# Side-chain replacements in a minibinder against a C-type lysozyme inhibitor domain

The target was a C-type lysozyme inhibitor domain-containing protein from Bacteroidota.

Target sequence: MKKTLFSTLFFAISTISLAQMVGNDKTKHGCITSAGYTYSFIKKDCIKVFEQEIKLLSVKDETSFQKQTCIIFSKNNKKAEVFLDSIEGTVLTRTGKKGNYTWKNGDITVGKNTGYYIKKGDNIIYSQ

Starting binder sequence: NNLKLMIKIQLIIVRILKSILKIIYKIIAPKVKGDEPKYSEVFWYYGQIMEKLHEQEKALENQ

All structures and outcomes were computed, and none was measured in the laboratory.

## 1. I24L and F43Q

Ile24, in the binder's first helix, had no stable contact, while Phe43, in the second, lay against the target's Leu57 and Gln66. In a word, the predicted result was better, and by a large margin; this mutant became the running best. Leu24 remained unengaged and Gln43 only grazed the target, but the binder shifted, bringing its Ser40 against the target's Phe50. Removing the ring may have allowed better seating, although neither replacement was tested alone.

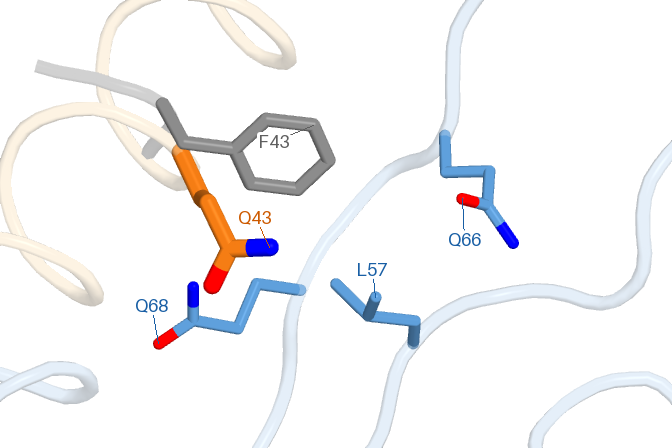
F43Q beside target Leu57, Gln66 and Gln68, with the old side chain gray, the new orange and target residues blue. In every panel, a dashed line is a polar contact in that particular model; the discussion ignores those that don't recur across predictions.

## 2. Q43R, W44Y, H54N and E55K

In the second helix, Gln43 made glancing contacts and Glu55 none that persisted; Trp44 met the target's Gly36, Val49, Phe50 and Gln68, and His54 its Thr63 and Phe65. These replacements probably left the binder binding much less tightly, according to the prediction. Arg43 reached target Leu57 and binder Ser40 gained hydrogen bonds, but Tyr44 lost target Gly36 and Asn54 only brushed target Phe65. The reduced packing may have outweighed the gains.

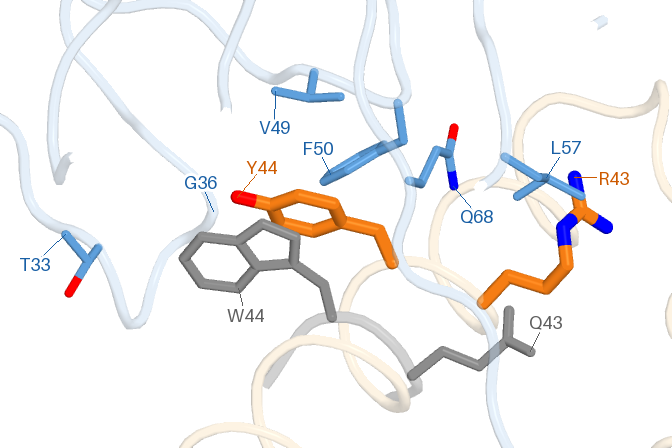
W44Y and Q43R near target Val49, Phe50, Leu57 and Gln68.

## 3. I9L and Y45D

Binder Ile9 had no lasting contact, whereas Tyr45 rested on the target's Phe50 and hydrogen-bonded to its backbone at Ala35 and Gly36. Relative to the running best, predicted affinity was lowered. Neither new residue engaged the target, and a short, charged aspartate was presumably a poor substitute for a ring.

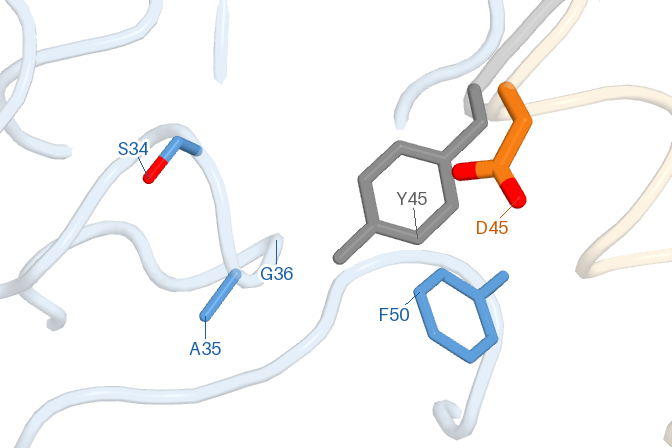
Y45D near target Ala35, Gly36 and Phe50.

## 4. E41D and Y45I

The binder's Glu41 and Tyr45 both lay against the target's Phe50. With these replacements, the complex was expected to form far less readily. No reliable binding arrangement emerged, perhaps because both shorter side chains withdrew from the same ring.

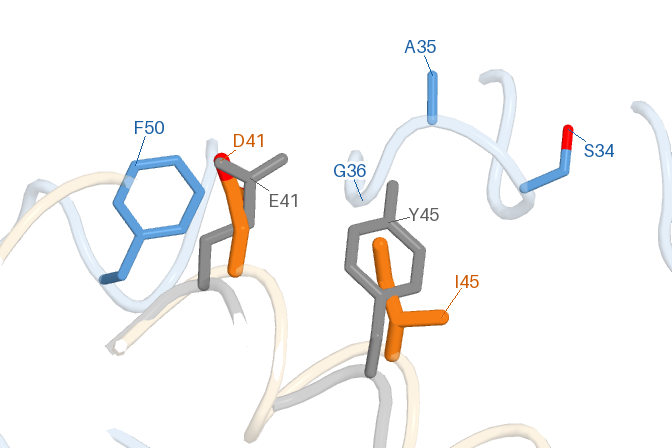
Y45I and E41D near target Ala35, Gly36 and Phe50.

## 5. K22T, S40E, E41Y and Y46T

Binder Lys22 hydrogen-bonded to the target's Ser64, and Tyr46 met its Phe65. Ser40 and Glu41 touched target Phe50, with Ser40 also contacting Lys55 and forming a backbone hydrogen bond to Gln68. The computed outcome was, in short, much worse. The binder could not be placed with confidence, so the loss could not be traced to one of the four altered contact sites.

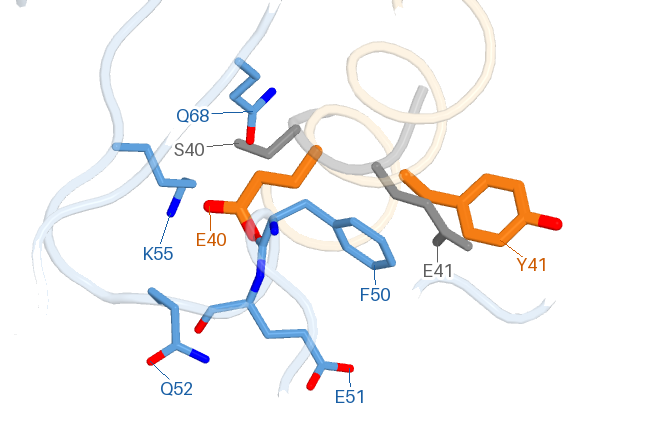
S40E and E41Y, overlaid on the earlier pose, near target Phe50, Lys55 and Gln68.

## 6. P37N, Y45M, E51W and H54V

Pro37, in the binder's loop, skirted the target's Phe50, on which Tyr45 rested. Binder Glu51 and His54 both met target Phe65, and Glu51 formed a salt bridge with target Lys67. This mutant was predicted to bind far less tightly. Its position was uncertain, but removing two rings and an ionic pair plausibly weakened both ends of the interface.

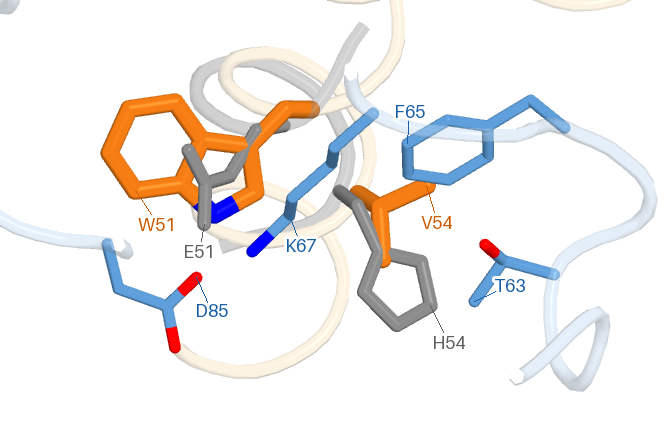
E51W and H54V near target Thr63, Phe65 and Lys67.

## 7. K22R, W44Y, Y45A and G47Y

Binder Lys22 bonded to the target's Ser64, Trp44 and Tyr45 lay against its Phe50, and Gly47 passed near its Phe65 and Gln66. Modelled affinity fell far below that of the running best. No dependable pose was found; alanine may have left a gap at position 45, while tyrosine may have crowded position 47.

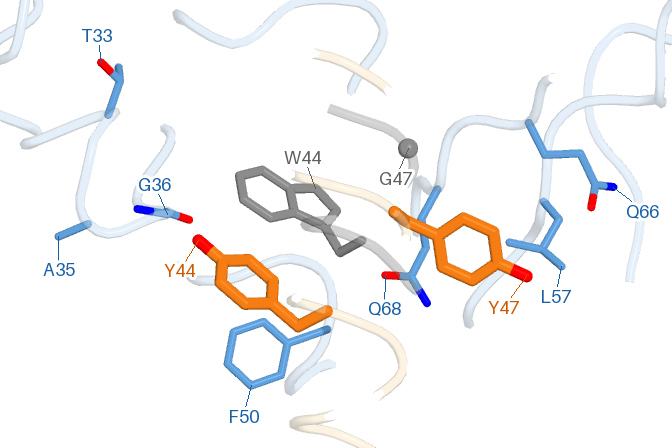
W44Y and G47Y near target Phe50, Leu57, Gln66 and Gln68.

## 8. S40T and Y45K

Binder Ser40 contacted the target's Phe50, Lys55 and Gln68, and Tyr45 its Ala35, Gly36 and Phe50. After these replacements, the complex was predicted to form much less readily. Thr40 kept only the backbone hydrogen bond to target Gln68, and Lys45 found no stable partner. A new bond from binder Gln43 to that glutamine apparently could not offset the lost packing.

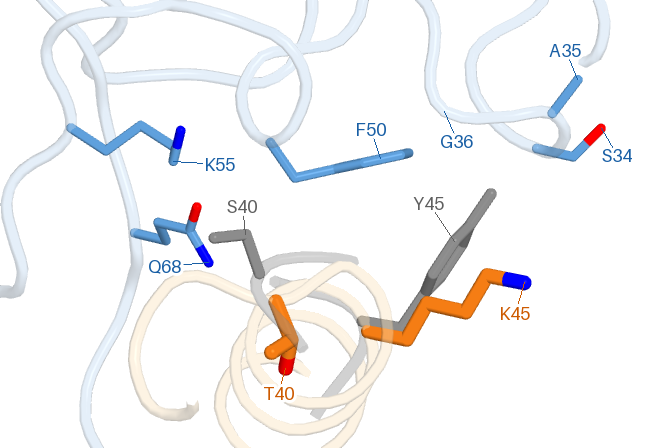
S40T and Y45K near target Phe50, Lys55 and Gln68.

## 9. W44Y, Y45F, E51D and K52A

Binder Trp44 and Tyr45 met the target around Gly36 and Phe50, Glu51 paired with its Lys67, and Lys52 touched its Met21. The prediction could be summed up as better, and all four replacements entered the running best.

Tyr44 retained the target's Val49, Phe50 and Gln68. Phe45 lay against its Ala35, Gly36 and Phe50, suggesting that the ring mattered more than the former hydroxyl's hydrogen bonds. Asp51 preserved the salt bridge, while Ala52 lost its contact. The aromatic and acidic character of the interface thus survived, but the source of the gain was not isolated.

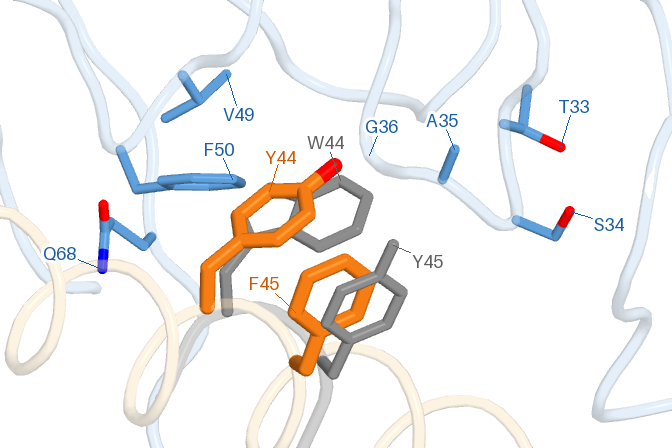
W44Y and Y45F near target Ala35, Gly36, Val49 and Phe50.

## 10. Q10E, K22I, I49L and Q56M

In the binder's first helix, Gln10 met the target's Phe11 and Lys22 grazed its Ser64; Ile49 and Gln56 had no persistent partners. By the prediction, this mutant probably bound much less tightly. None of the new residues held a contact, although such modest losses did not clearly explain so large a decline.

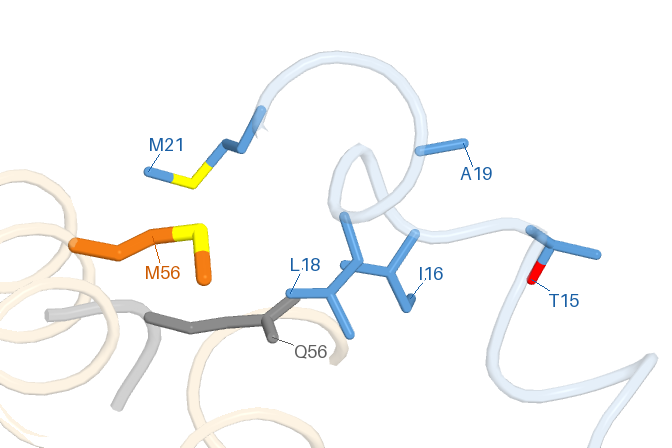
Q56M near target Leu18, Ala19 and Met21.

## 11. Q10Y and M50I

Binder Gln10 lay against the target's Phe11, and Met50 against its Phe65. Against the running best, computed affinity was greatly lowered. Tyr10 moved to the target's Ile13 and Ser17, and Ile50 kept its partner. However, the binder shifted, and its Asp51 and His54 lost their packing on target Phe65, which new contacts from its Tyr25 and Gln43 seemingly did not make good.

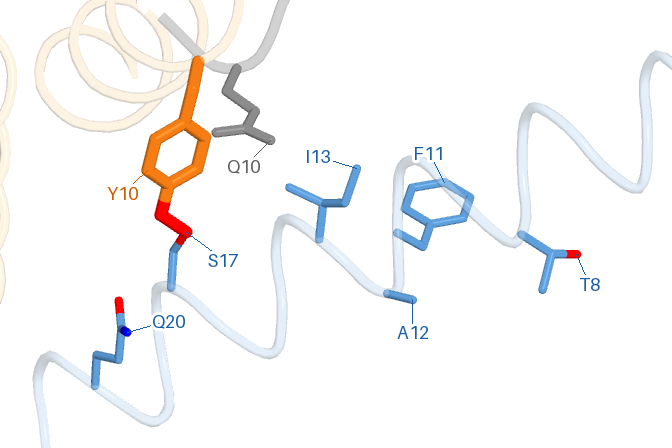
Q10Y near target Phe11, Ile13 and Ser17.

## 12. M6Q, Q43V, M50Y and D51I

Binder Met6 was unengaged and Gln43 nearly so; Met50 and Asp51 met the target's Phe65, and Asp51 paired with its Lys67. The mutant complex was expected to form far less readily. Tyr50 and Ile51 each reached more of the target's loop, but the salt bridge vanished and binder His54 lost target Phe65. Added hydrophobic contact apparently did not replace these interactions.

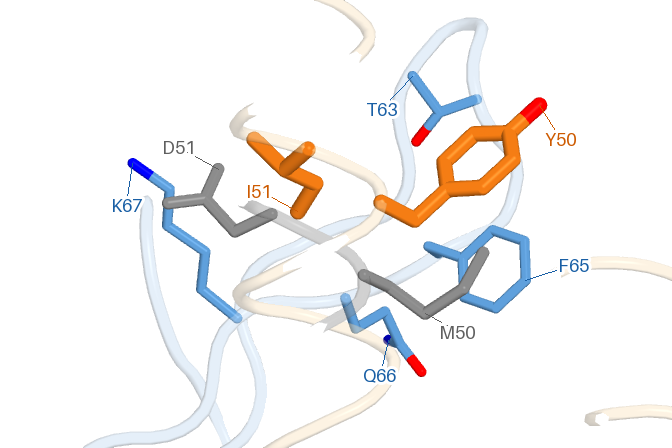
D51I and M50Y near target Thr63, Phe65 and Lys67.

## 13. P37W, S40D, L53V and H54M

Binder Pro37 brushed the target's Phe50, Ser40 rested on it, His54 met the target's Thr63 and Phe65, and Leu53 had no regular partner. In brief, the predicted outcome was far worse. No trustworthy pose resulted. Charge at the closely packed position 40 and loss of the histidine ring were both possible causes.

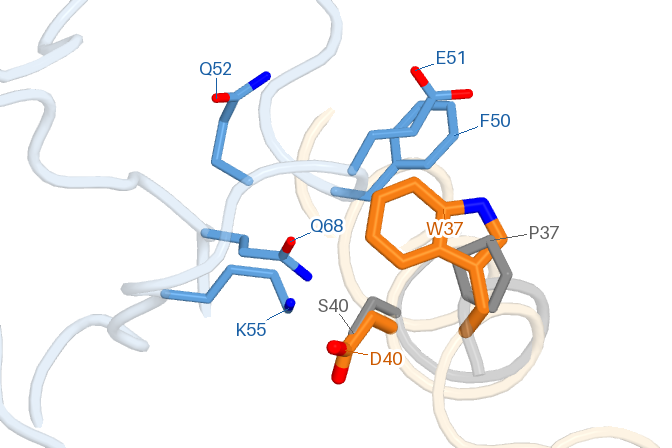
S40D and P37W, overlaid on the earlier pose, near target Phe50, Lys55 and Gln68.

## 14. F45M and I49V

Binder Phe45 covered the target's Ala35, Gly36 and Phe50, while Ile49 made no lasting contact. The modelled binder probably held the target less tightly. The pose shifted, and Met45 only skimmed the target's Ser34 and Gly36. Hydrophobicity alone therefore seemed insufficient at a site that suited a flat ring.

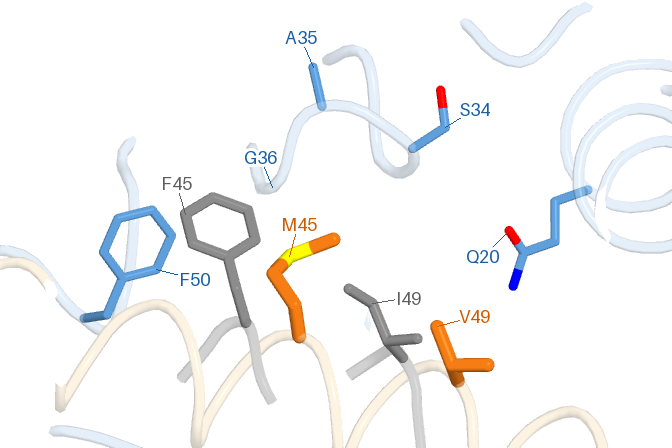
F45M and I49V with target Ser34, Gly36 and Phe50.

## 15. L5F, G47A, D51N and Q56A

Binder Leu5 and Gln56 were unengaged, Gly47 lay near the target's Phe65 to Lys67, and Asp51 formed the salt bridge. Predicted affinity dropped sharply relative to the running best. Asn51 still met target Phe65 but lost Lys67, while binder Gln43 gained hydrogen bonds. Because asparagine resembles aspartate in size, the missing charge was the likeliest explanation, though it was not tested alone.

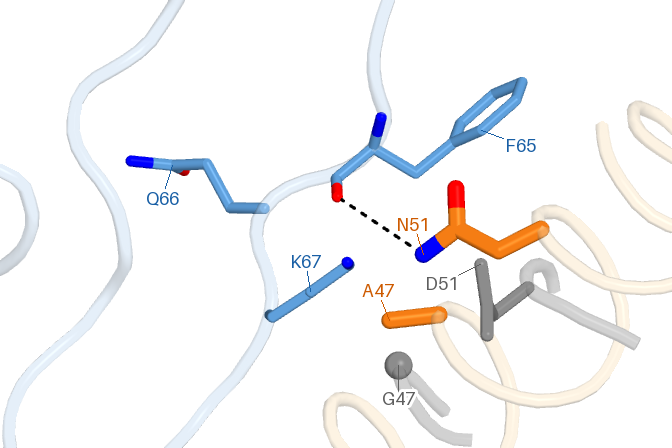
D51N and G47A near target Phe65, Gln66 and Lys67.

## 16. N2L, Q10Y, Q43N and Y44Q

Binder Asn2 and Gln43 made only light contacts, Gln10 met the target's Phe11, and Tyr44 its Val49, Phe50 and Gln68. With these replacements, the complex was predicted to form much less readily. The binder's placement was unresolved, possibly because glutamine could not supply the aromatic surface at position 44.

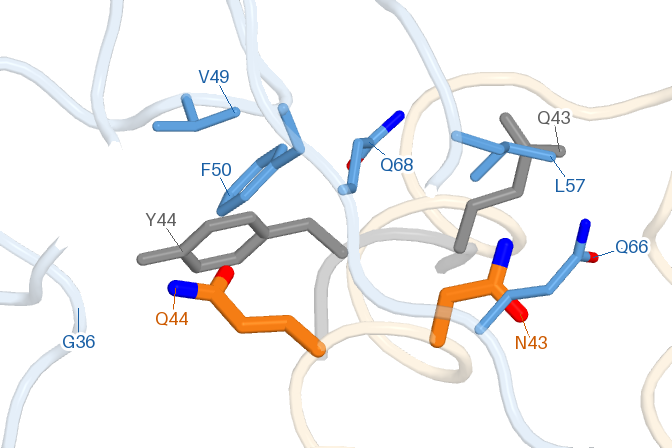
Y44Q and Q43N near target Val49, Phe50 and Gln68.

## 17. M6V, V14L, Y44H and I49V

Of these binder residues, only Tyr44 held stable contacts, with the target's Val49, Phe50 and Gln68. Put simply, the computed result was much worse. The binder adopted a different pose, with His44 hydrogen-bonding to the target's Asp25 and resting on its Ile32. The smaller, more polar ring may have been unable to anchor the original arrangement.

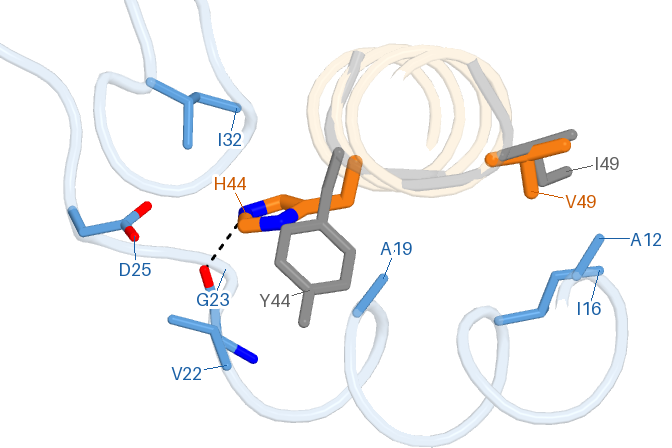
Y44H and I49V, with the old binder overlaid on the new pose, and target Asp25 and Ile32.

## What the predictions favored

The best design was mutant 9, which carried I24L, F43Q, W44Y, Y45F, E51D and K52A. It had a confidently modelled interface and was predicted to bind far better than the starting design.

Final binder sequence: NNLKLMIKIQLIIVRILKSILKILYKIIAPKVKGDEPKYSEVQYFYGQIMDALHEQEKALENQ

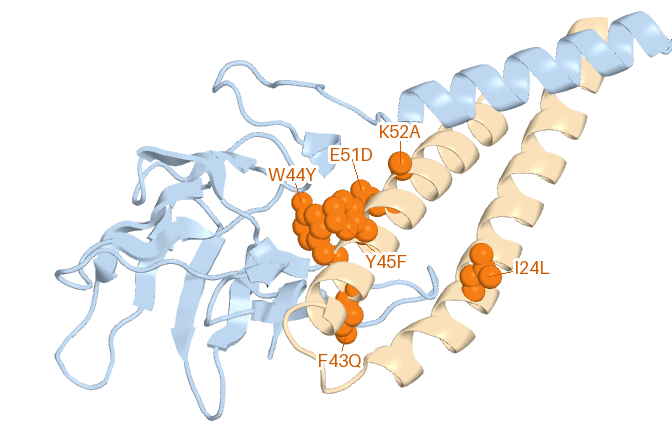
The final complex, with the target pale blue, the binder pale orange and side chains differing from the start as orange spheres.

The binder's second helix carried most of the interface. Around the target's Phe50, the predictions favored a small serine at binder position 40, glutamate at 41, tyrosine or tryptophan at 44, and phenylalanine or tyrosine at 45, with glutamine nearby at 43. Around the target's Phe65, they favored binder Tyr46, Met50 and His54, together with an acidic residue at 51 to pair with target Lys67.

Since every mutant combined replacements, these preferences remained inferences. The changes to avoid appeared to be a non-aromatic residue at binder position 45, glutamine or histidine at 44, a larger or charged residue at 40, removal of the charge at 51, and loss of packing by His54.